Interviewer: How does a small helical protein grip a surface where greasy side chains lie among charged ones? That is the problem posed by this Kazachstania protein, which resembles Slm4 of the yeast EGO complex.

The target is: MIHGGYIEDLLHQTLKPITIDSQQLQIQSAVLLSIKNGSVLSYSTNLDLVDITNSNNNETSLKMMTLLCKDKWDENENDDPEPHYIFKFNSFETKIYNYEIENLHACITQIPNSDLLLLLTADPIFPYGLLTLKMKYLLKSCNSLINYKLNSNE

The starting minibinder, 77 residues long, is: NYREFIDEMDDEDLKLLSPEAYDILKKFKNMDPKDVVKLLREFIKESGGNSETQEIAYAIIYLLAENDPEIKELLAQ

The predicted pose of the binder on its target:
């Protein structure tokens, strides 16, 4: 109960936009998803889901981007490519991959030894190094989800 | 919290942001964050726009503002 609300708050806190001399730097979306099937378990987004001109496309775009990134993750498990960063925490480690997908910077990782993936997407002006660092700190905050296994129905 | 954030950044975090500016970034950890922001904003102005050399400055200012409401307020002025 507290952990479910806590994860949603962590994802939301990751999205803080900062404007520096007319440049807005922000993470567009943060997503927790199933490694088994790519279903969205929790998310937070800076996309305006109530904007009537984009509302139907924004939710669909989030789910579509999540599935594209899940497909990239599945390729990683088969091909074992060199990761952009290896995060080590409490004797666990996980690989962090950065991609450019659909004109966005995407950063994806597995919460160690779990059935859970984390995805961050950002505009191309957002540096990959900063995006990876944000993922690293988000992973540190997700300690309660290490070793978390989804039920067979999820 | 700016102080907790700065104390938690180790050498690996600084190199992840910029391996080329590592020594400079370590120096910024000991400075007043308002002074760091002012210095980096001048650096961005002198670098002439959206060059890759500005990415480090943007990243540091982002992190300081995210963790310090006074810095976020300073940027709004």
């Amino acid at each position: 109960m507290i952990h479910g609300g806590y994860i949603e708050d962590l994802l939301h806190q990751t999205l803080k936009p900062i404007t520096i001399d007319s440049q807005q730097l922000q993470i567009q979306s943060a997503v927790l998803l199933s490694i088994k099937n790519g279903s969205v378990l929790s998310y937070s987004t800076n996309l305006d889901l109530v904007d009537i001109t984009n509302s139907n496309n924004n939710e669909t775009s989030l789910k579509m981007m999540t599935l594209l990134c899940k497909d990239k993750w599945d390729e990683n498990e088969n091909d074992d490519p060199e990761p952009h960063y290896i995060f080590k925490f409490n004797s666990f480690e996980t690989k962090i991959y950065n991609y450019e997908i659909e004109n966005l910077h995407a950063c994806i990782t597995q919460i160690p030894n779990s059935d859970l993936l984390l995805l961050l997407t950002a505009d191309p002006i957002f540096p990959y190094g900063l995006l990876t660092l944000k993922m690293k700190y988000l992973l540190k905050s997700c300690n309660s989800l290490i070793n978390y296994k989804l039920n067979s129905n999820e | 919290n700016y102080r907790e954030f700065i104390d938690e950044m180790d050498d690996e975090d600084l190199k992840l942001l910029s391996p080329e500016a590592y020594d400079i970034l370590k120096k910024f950890k000991n400075m007043d964050p308002k002074d760091v922001v002012k210095l980096l904003r001048e650096f961005i102005k002198e670098s002439g726009g959206n060059s890759e050399t500005q990415e480090i400055a943007y990243a540091i200012i982002y992190l300081l503002a995210e963790n310090d409401p006074e810095i976020k307020e300073l940027l709004a002025q």

Designer: It must cover hydrocarbon while leaving charges a partner or access to water. The target offers I18 and I20 on a strand, Y85 on another, and a helix bearing L130, L133, K134, K136 and Y137. All structures and binding changes here come from a computational model's assessment of predicted interfaces, not from measurement.

Interviewer: Start with L17→I and E66→V. Binder L17 rests on target L130 and L133, and E66 forms a salt bridge with target K134.

Designer: The calculation strongly disfavors this candidate and finds no reliable pose. Valine cannot pair with lysine, and both replacements branch close to the backbone, which can strain a helix. Either could contribute.

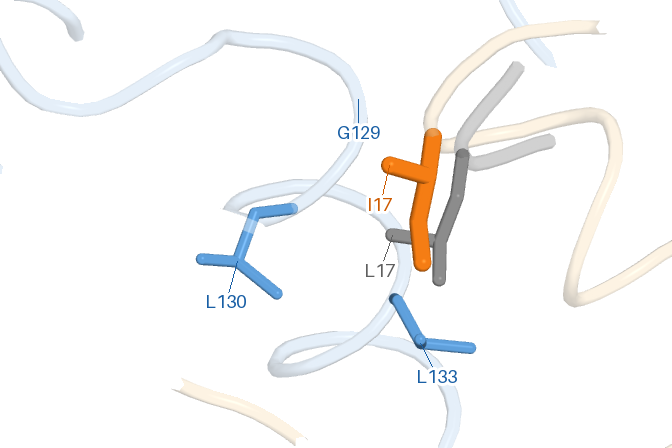
L17→I beside target G129, L130 and L133, with the old side chain gray, the new one orange and target residues blue. These views use one predicted model apiece and draw its polar contacts as dashes; a bond that most other predictions lack is treated as absent in the text.

Interviewer: What about F5→L, E12→P and L16→P? F5 grazes target Y137, E12 hydrogen-bonds to target Y85 and pairs with K136, and L16 lies against target Y85, T132 and L133.

Designer: Far inferior by the score, with no dependable placement. Proline lacks the backbone hydrogen a helix needs, so these substitutions probably distort binder helix 2.

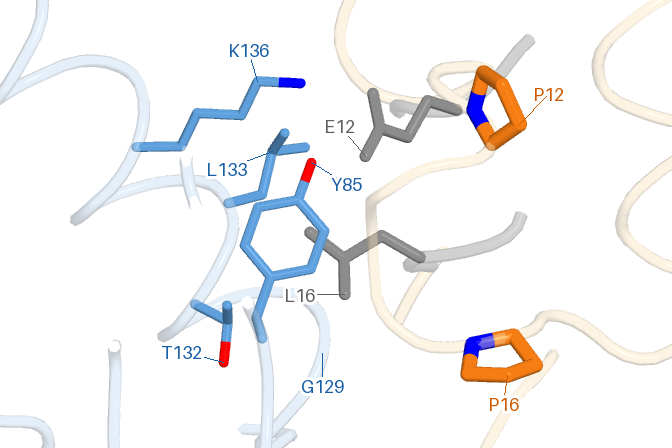
L16→P and E12→P, overlaid on the earlier pose, near target Y85, L133 and K136.

Interviewer: Next are D13→G, L16→F and K72→L. D13 touches target L133, pairs with K136 and hydrogen-bonds to Y137, while K72 leans on target I18.

Designer: This is expected to be a much weaker binder, and its position is unresolved. Glycine gives up the aspartate's polar bonds, and phenylalanine may crowd position 16.

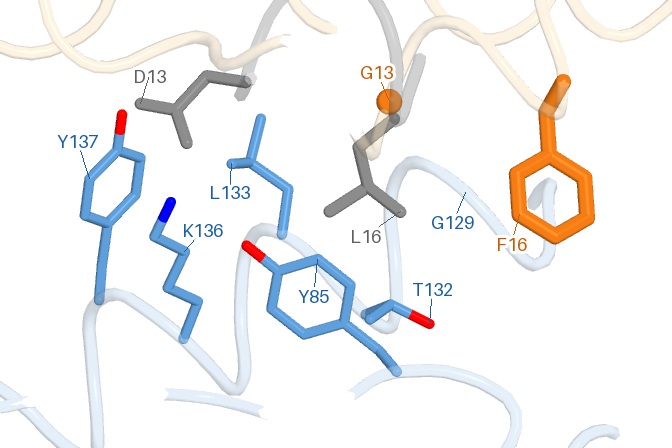
L16→F and D13→G, overlaid on the earlier pose, near target Y85, L133, K136 and Y137.

Interviewer: And R41→W with I61→T? R41 makes a salt bridge to target D21, and I61 meets target I20.

Designer: The pair is heavily disfavored by the calculation, which cannot dock it confidently. Tryptophan has no charge to offer D21, a plausible cost, though the threonine's share is unknown.

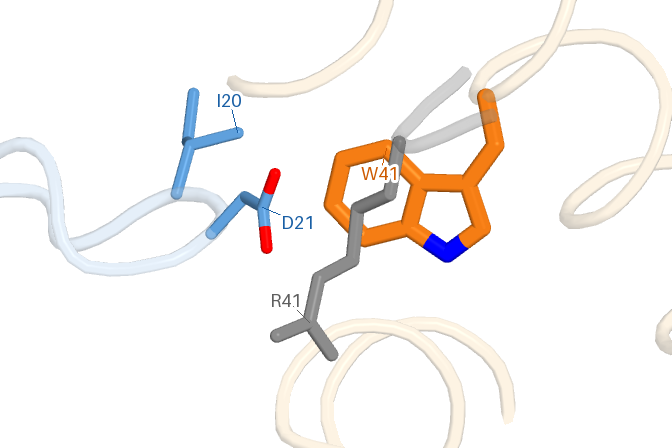
R41→W near target I20 and D21.

Interviewer: Take L16→K, N50→E and E55→D. Loop residue N50 has no lasting target contact, and E55 sits against target P127.

Designer: By the score it is greatly inferior, with no trustworthy pose. Lysine at 16 would bring positive charge onto a greasy patch near target K136, which seems a likely liability.

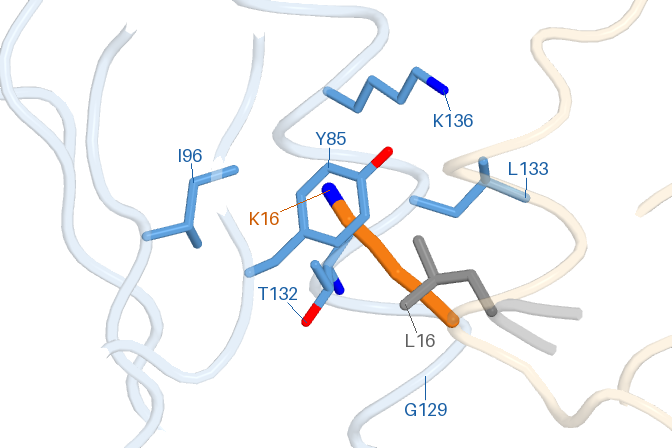
L16→K, overlaid on the earlier pose, among target Y85, T132, L133 and K136.

Interviewer: Suppose L17→I comes with I61→L and E66→Q, changing the side chains that meet target L130 and L133, I20, and K134.

Designer: That is expected to bind more weakly. I17 keeps target L130 but loses L133, L61 still meets I20, and Q66 only brushes I18 and K134. Binder L75 gains contact with target I20 and a backbone hydrogen bond to D21, but E12 loses K136. The missing salt bridges may outweigh those gains.

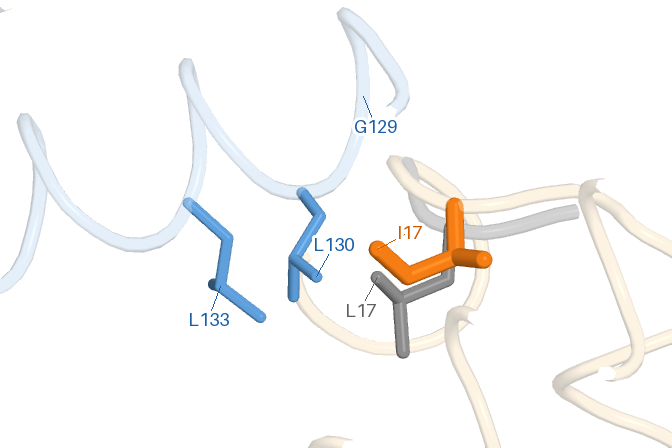
L17→I near target G129, L130 and L133.

Interviewer: How about M9→S and E12→Y? M9 skims target L133 and Y137, and E12 engages target Y85 and K136.

Designer: The calculation disfavors it by a wide margin and leaves the pose uncertain. Tyrosine may be too bulky beside Y85, and losing methionine could loosen the binder's own packing.

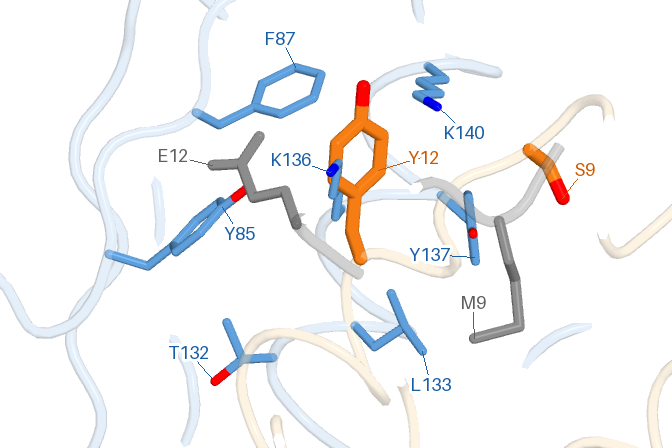
E12→Y and M9→S, overlaid on the earlier pose, near target Y85, L133, K136 and Y137.

Interviewer: Then N1→G, K34→E and K72→A. Of these, only K72 steadily touches the target, at I18.

Designer: The score is essentially unchanged, so the starting design remains the current lead. None of the new residues holds a target contact, suggesting that K72's is dispensable. Elsewhere, binder D10 pairs with target K136 and Y58 reaches I125, while L17 loses L130.

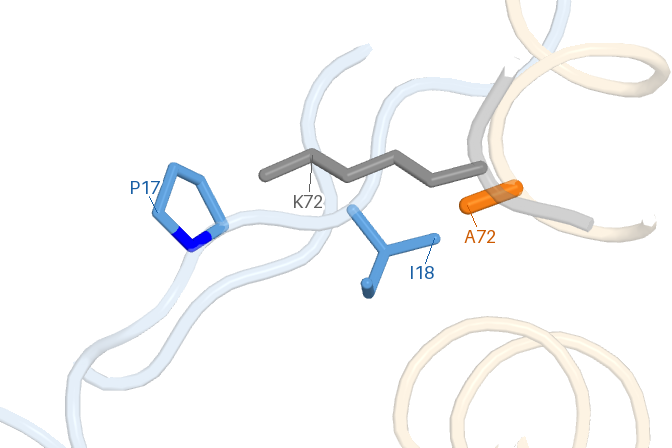
K72→A near target P17 and I18.

Interviewer: Consider D10→G, D13→E and E66→L. In the current lead, D10 only just reaches target K136, D13 bonds to K136 and Y137, and E66 pairs with K134.

Designer: Much weaker binding is expected, and no convincing pose emerges. Acidic groups vanish beside both lysines, and the longer glutamate may not reproduce D13's geometry.

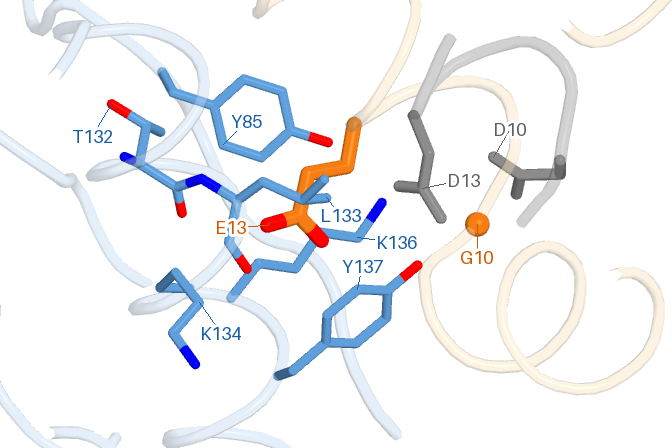
D13→E and D10→G, overlaid on the earlier pose, near target L133, K136 and Y137.

Interviewer: What of E12→D, L16→I and A59→S? E12 and L16 share target Y85, and A59 rests on target L130.

Designer: This candidate is favored by the calculation and becomes the current lead, with all three mutations. D12 stays against Y85 without E12's hydrogen bond or salt bridge. I16 keeps target Y85, T132 and L133 and adds G129, while S59 merely grazes P127 and L130. A closer fit at 16 could explain the gain, but nothing isolates it. The D10, Y58 and L17 shifts seen with K72→A recur, so they are probably insufficient alone.

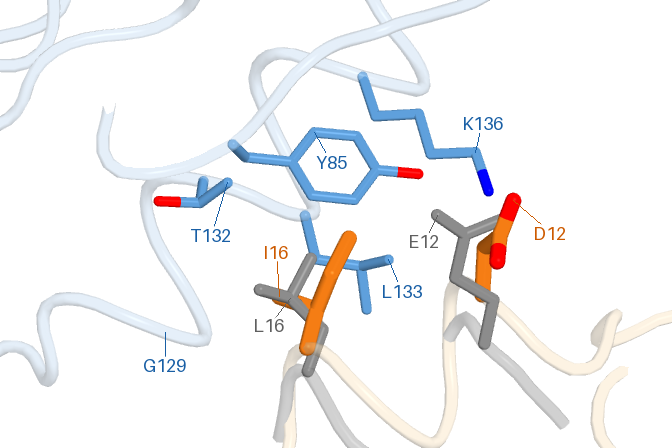
L16→I and E12→D beside target Y85, G129, T132, L133 and K136.

Interviewer: From there, try D12→E, S59→D and L63→S. D12 meets target Y85, S59 is near target L130, and L63 covers L130 and L133.

Designer: It is far inferior by the score, without a credible pose. Glutamate at 12 was compatible with the starting interface, so suspicion falls on putting a charge and a small polar group against the target's leucines.

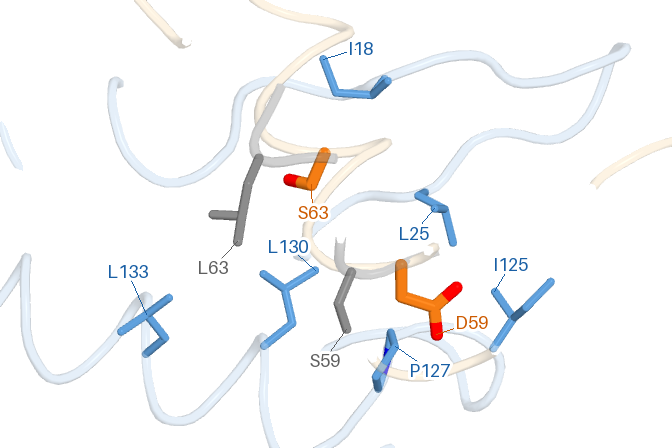
L63→S and S59→D, overlaid on the earlier pose, near target P127, L130 and L133.

Interviewer: Now F5→Q, I16→F and E66→Y. F5 lies on target Y137, I16 nestles by target G129 and L133, and E66 still pairs with K134.

Designer: Strongly disfavored by the calculation, with the placement in doubt. Phenylalanine at 16 again accompanies a large drop, consistent with limited room, but the aromatic at 5 and the charge at 66 disappear too.

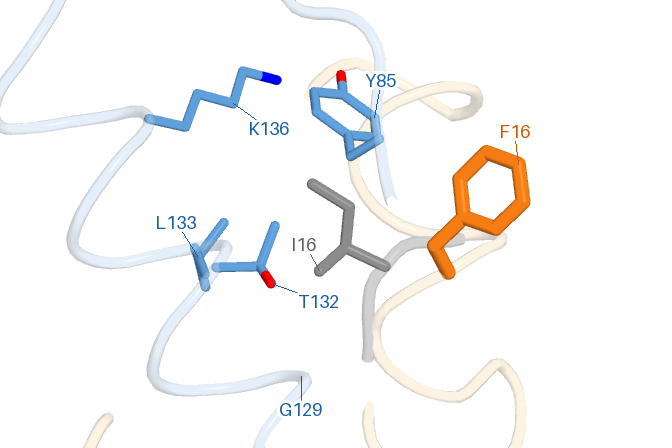
I16→F, overlaid on the earlier pose, among target Y85, G129, T132 and L133.

Interviewer: And R41→M, Y58→H and A76→R? R41 pairs with target D21, Y58 spreads over target I20, L25, I125 and P127, and A76 brushes target T19.

Designer: Expect a far weaker binder, with no settled orientation. Histidine would probably cover that nonpolar patch less well, and methionine cannot replace the salt bridge.

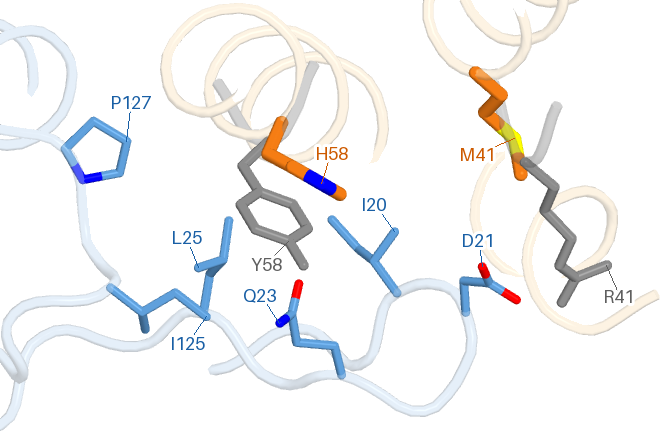
Y58→H and R41→M near target I20, D21, L25, I125 and P127.

Interviewer: What happens with D13→H and L63→F? D13 bonds to target K136 and Y137, and L63 sits on target L130 and L133.

Designer: The result is inferior by the score. The binder shifts, and neither new residue keeps a steady contact. I16 leaves target Y85 for Y137 and K140, and R41 settles against D21, while F5 loses Y137 and D10 loses K136. The original pair apparently helps set the binder's alignment.

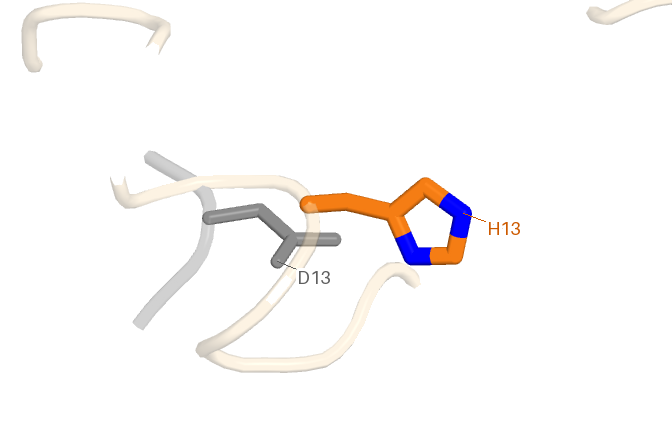
D13→H, with the old binder overlaid on the new pose and no target residue close enough to draw.

Interviewer: Turn to Y62→F and A65→L. Y62 hydrogen-bonds to the backbone of target K16 and lies among I18, L25, F126, L130 and K134. A65 faces target I18.

Designer: The calculation disfavors this sharply and gives no firm pose. Phenylalanine lacks the bonding hydroxyl, and leucine may not fit where alanine does. Their effects cannot be separated.

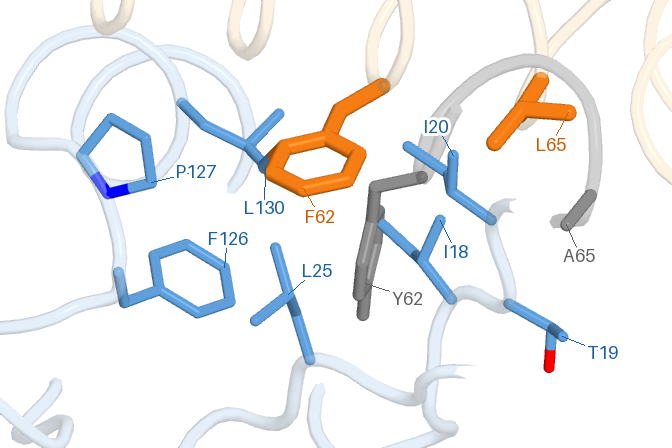
Y62→F and A65→L near target I18, L25, F126 and L130.

Interviewer: How do R41→Y and E66→D fare, replacing the partners of target D21 and K134?

Designer: They are expected to weaken binding greatly. D66 retains the K134 salt bridge, but Y41 only lies against D21, and binder D13 loses its packing against target Y137. The lost charge at 41 is a plausible cause, though aspartate is also shorter and less helix-friendly than glutamate.

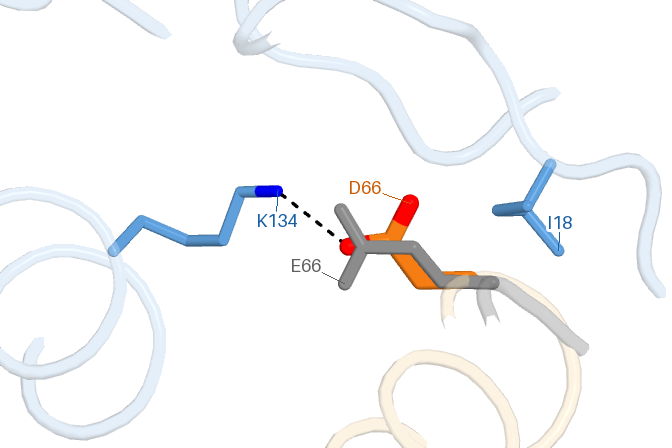
E66→D near target I18 and K134.

Interviewer: And N30→G with I61→S? N30 has no persistent target contact, and I61 touches target I20.

Designer: Superior by the score, so both mutations enter the current lead. G30 makes no steady contact, and S61 still meets I20. The contacts don't explain the gain, which could come from either mutation.

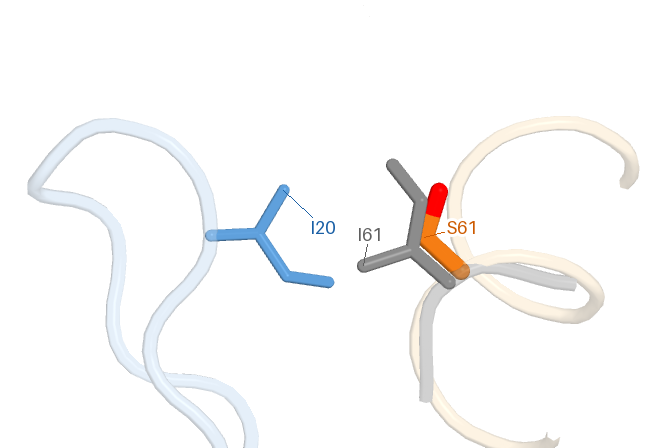
I61→S beside target I20.

Interviewer: Which design comes out best overall?

Designer: That last one, carrying E12→D, L16→I, N30→G, A59→S and I61→S. It is far superior to the start by the score, and its interface is confidently predicted.

Its sequence is: NYREFIDEMDDDDLKILSPEAYDILKKFKGMDPKDVVKLLREFIKESGGNSETQEIAYSISYLLAENDPEIKELLAQ

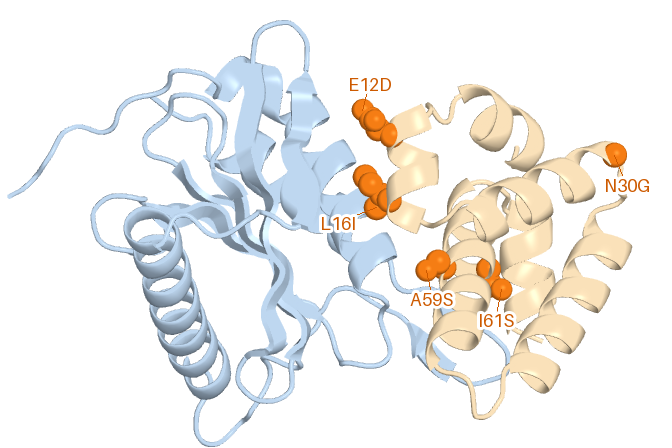
The final complex, with the target pale blue, the binder pale orange and side chains differing from the start as orange spheres.

Interviewer: So what does this target want from a binder?

Designer: The predictions favor a nonpolar center edged with matched charges, although grouped mutations make individual preferences tentative. Binder positions 16, 17 and 63 suit aliphatic side chains around target L133, with isoleucine at 16 and leucine at the others. Tyrosines at 58 and 62 cover the patch around target I20, L25 and L130, and Y62 also bonds to the target backbone. Small residues suffice at 59, 61 and 65.

At the edges, they favor D10 and D13 for target K136, D12 beside Y85, F5 against Y137, E66 for K134 and R41 for D21. They argue against prolines in helix 2, an aromatic or charged residue at 16, charge facing the target's leucines, and giving up the salt bridges at binder positions 13, 41 and 66.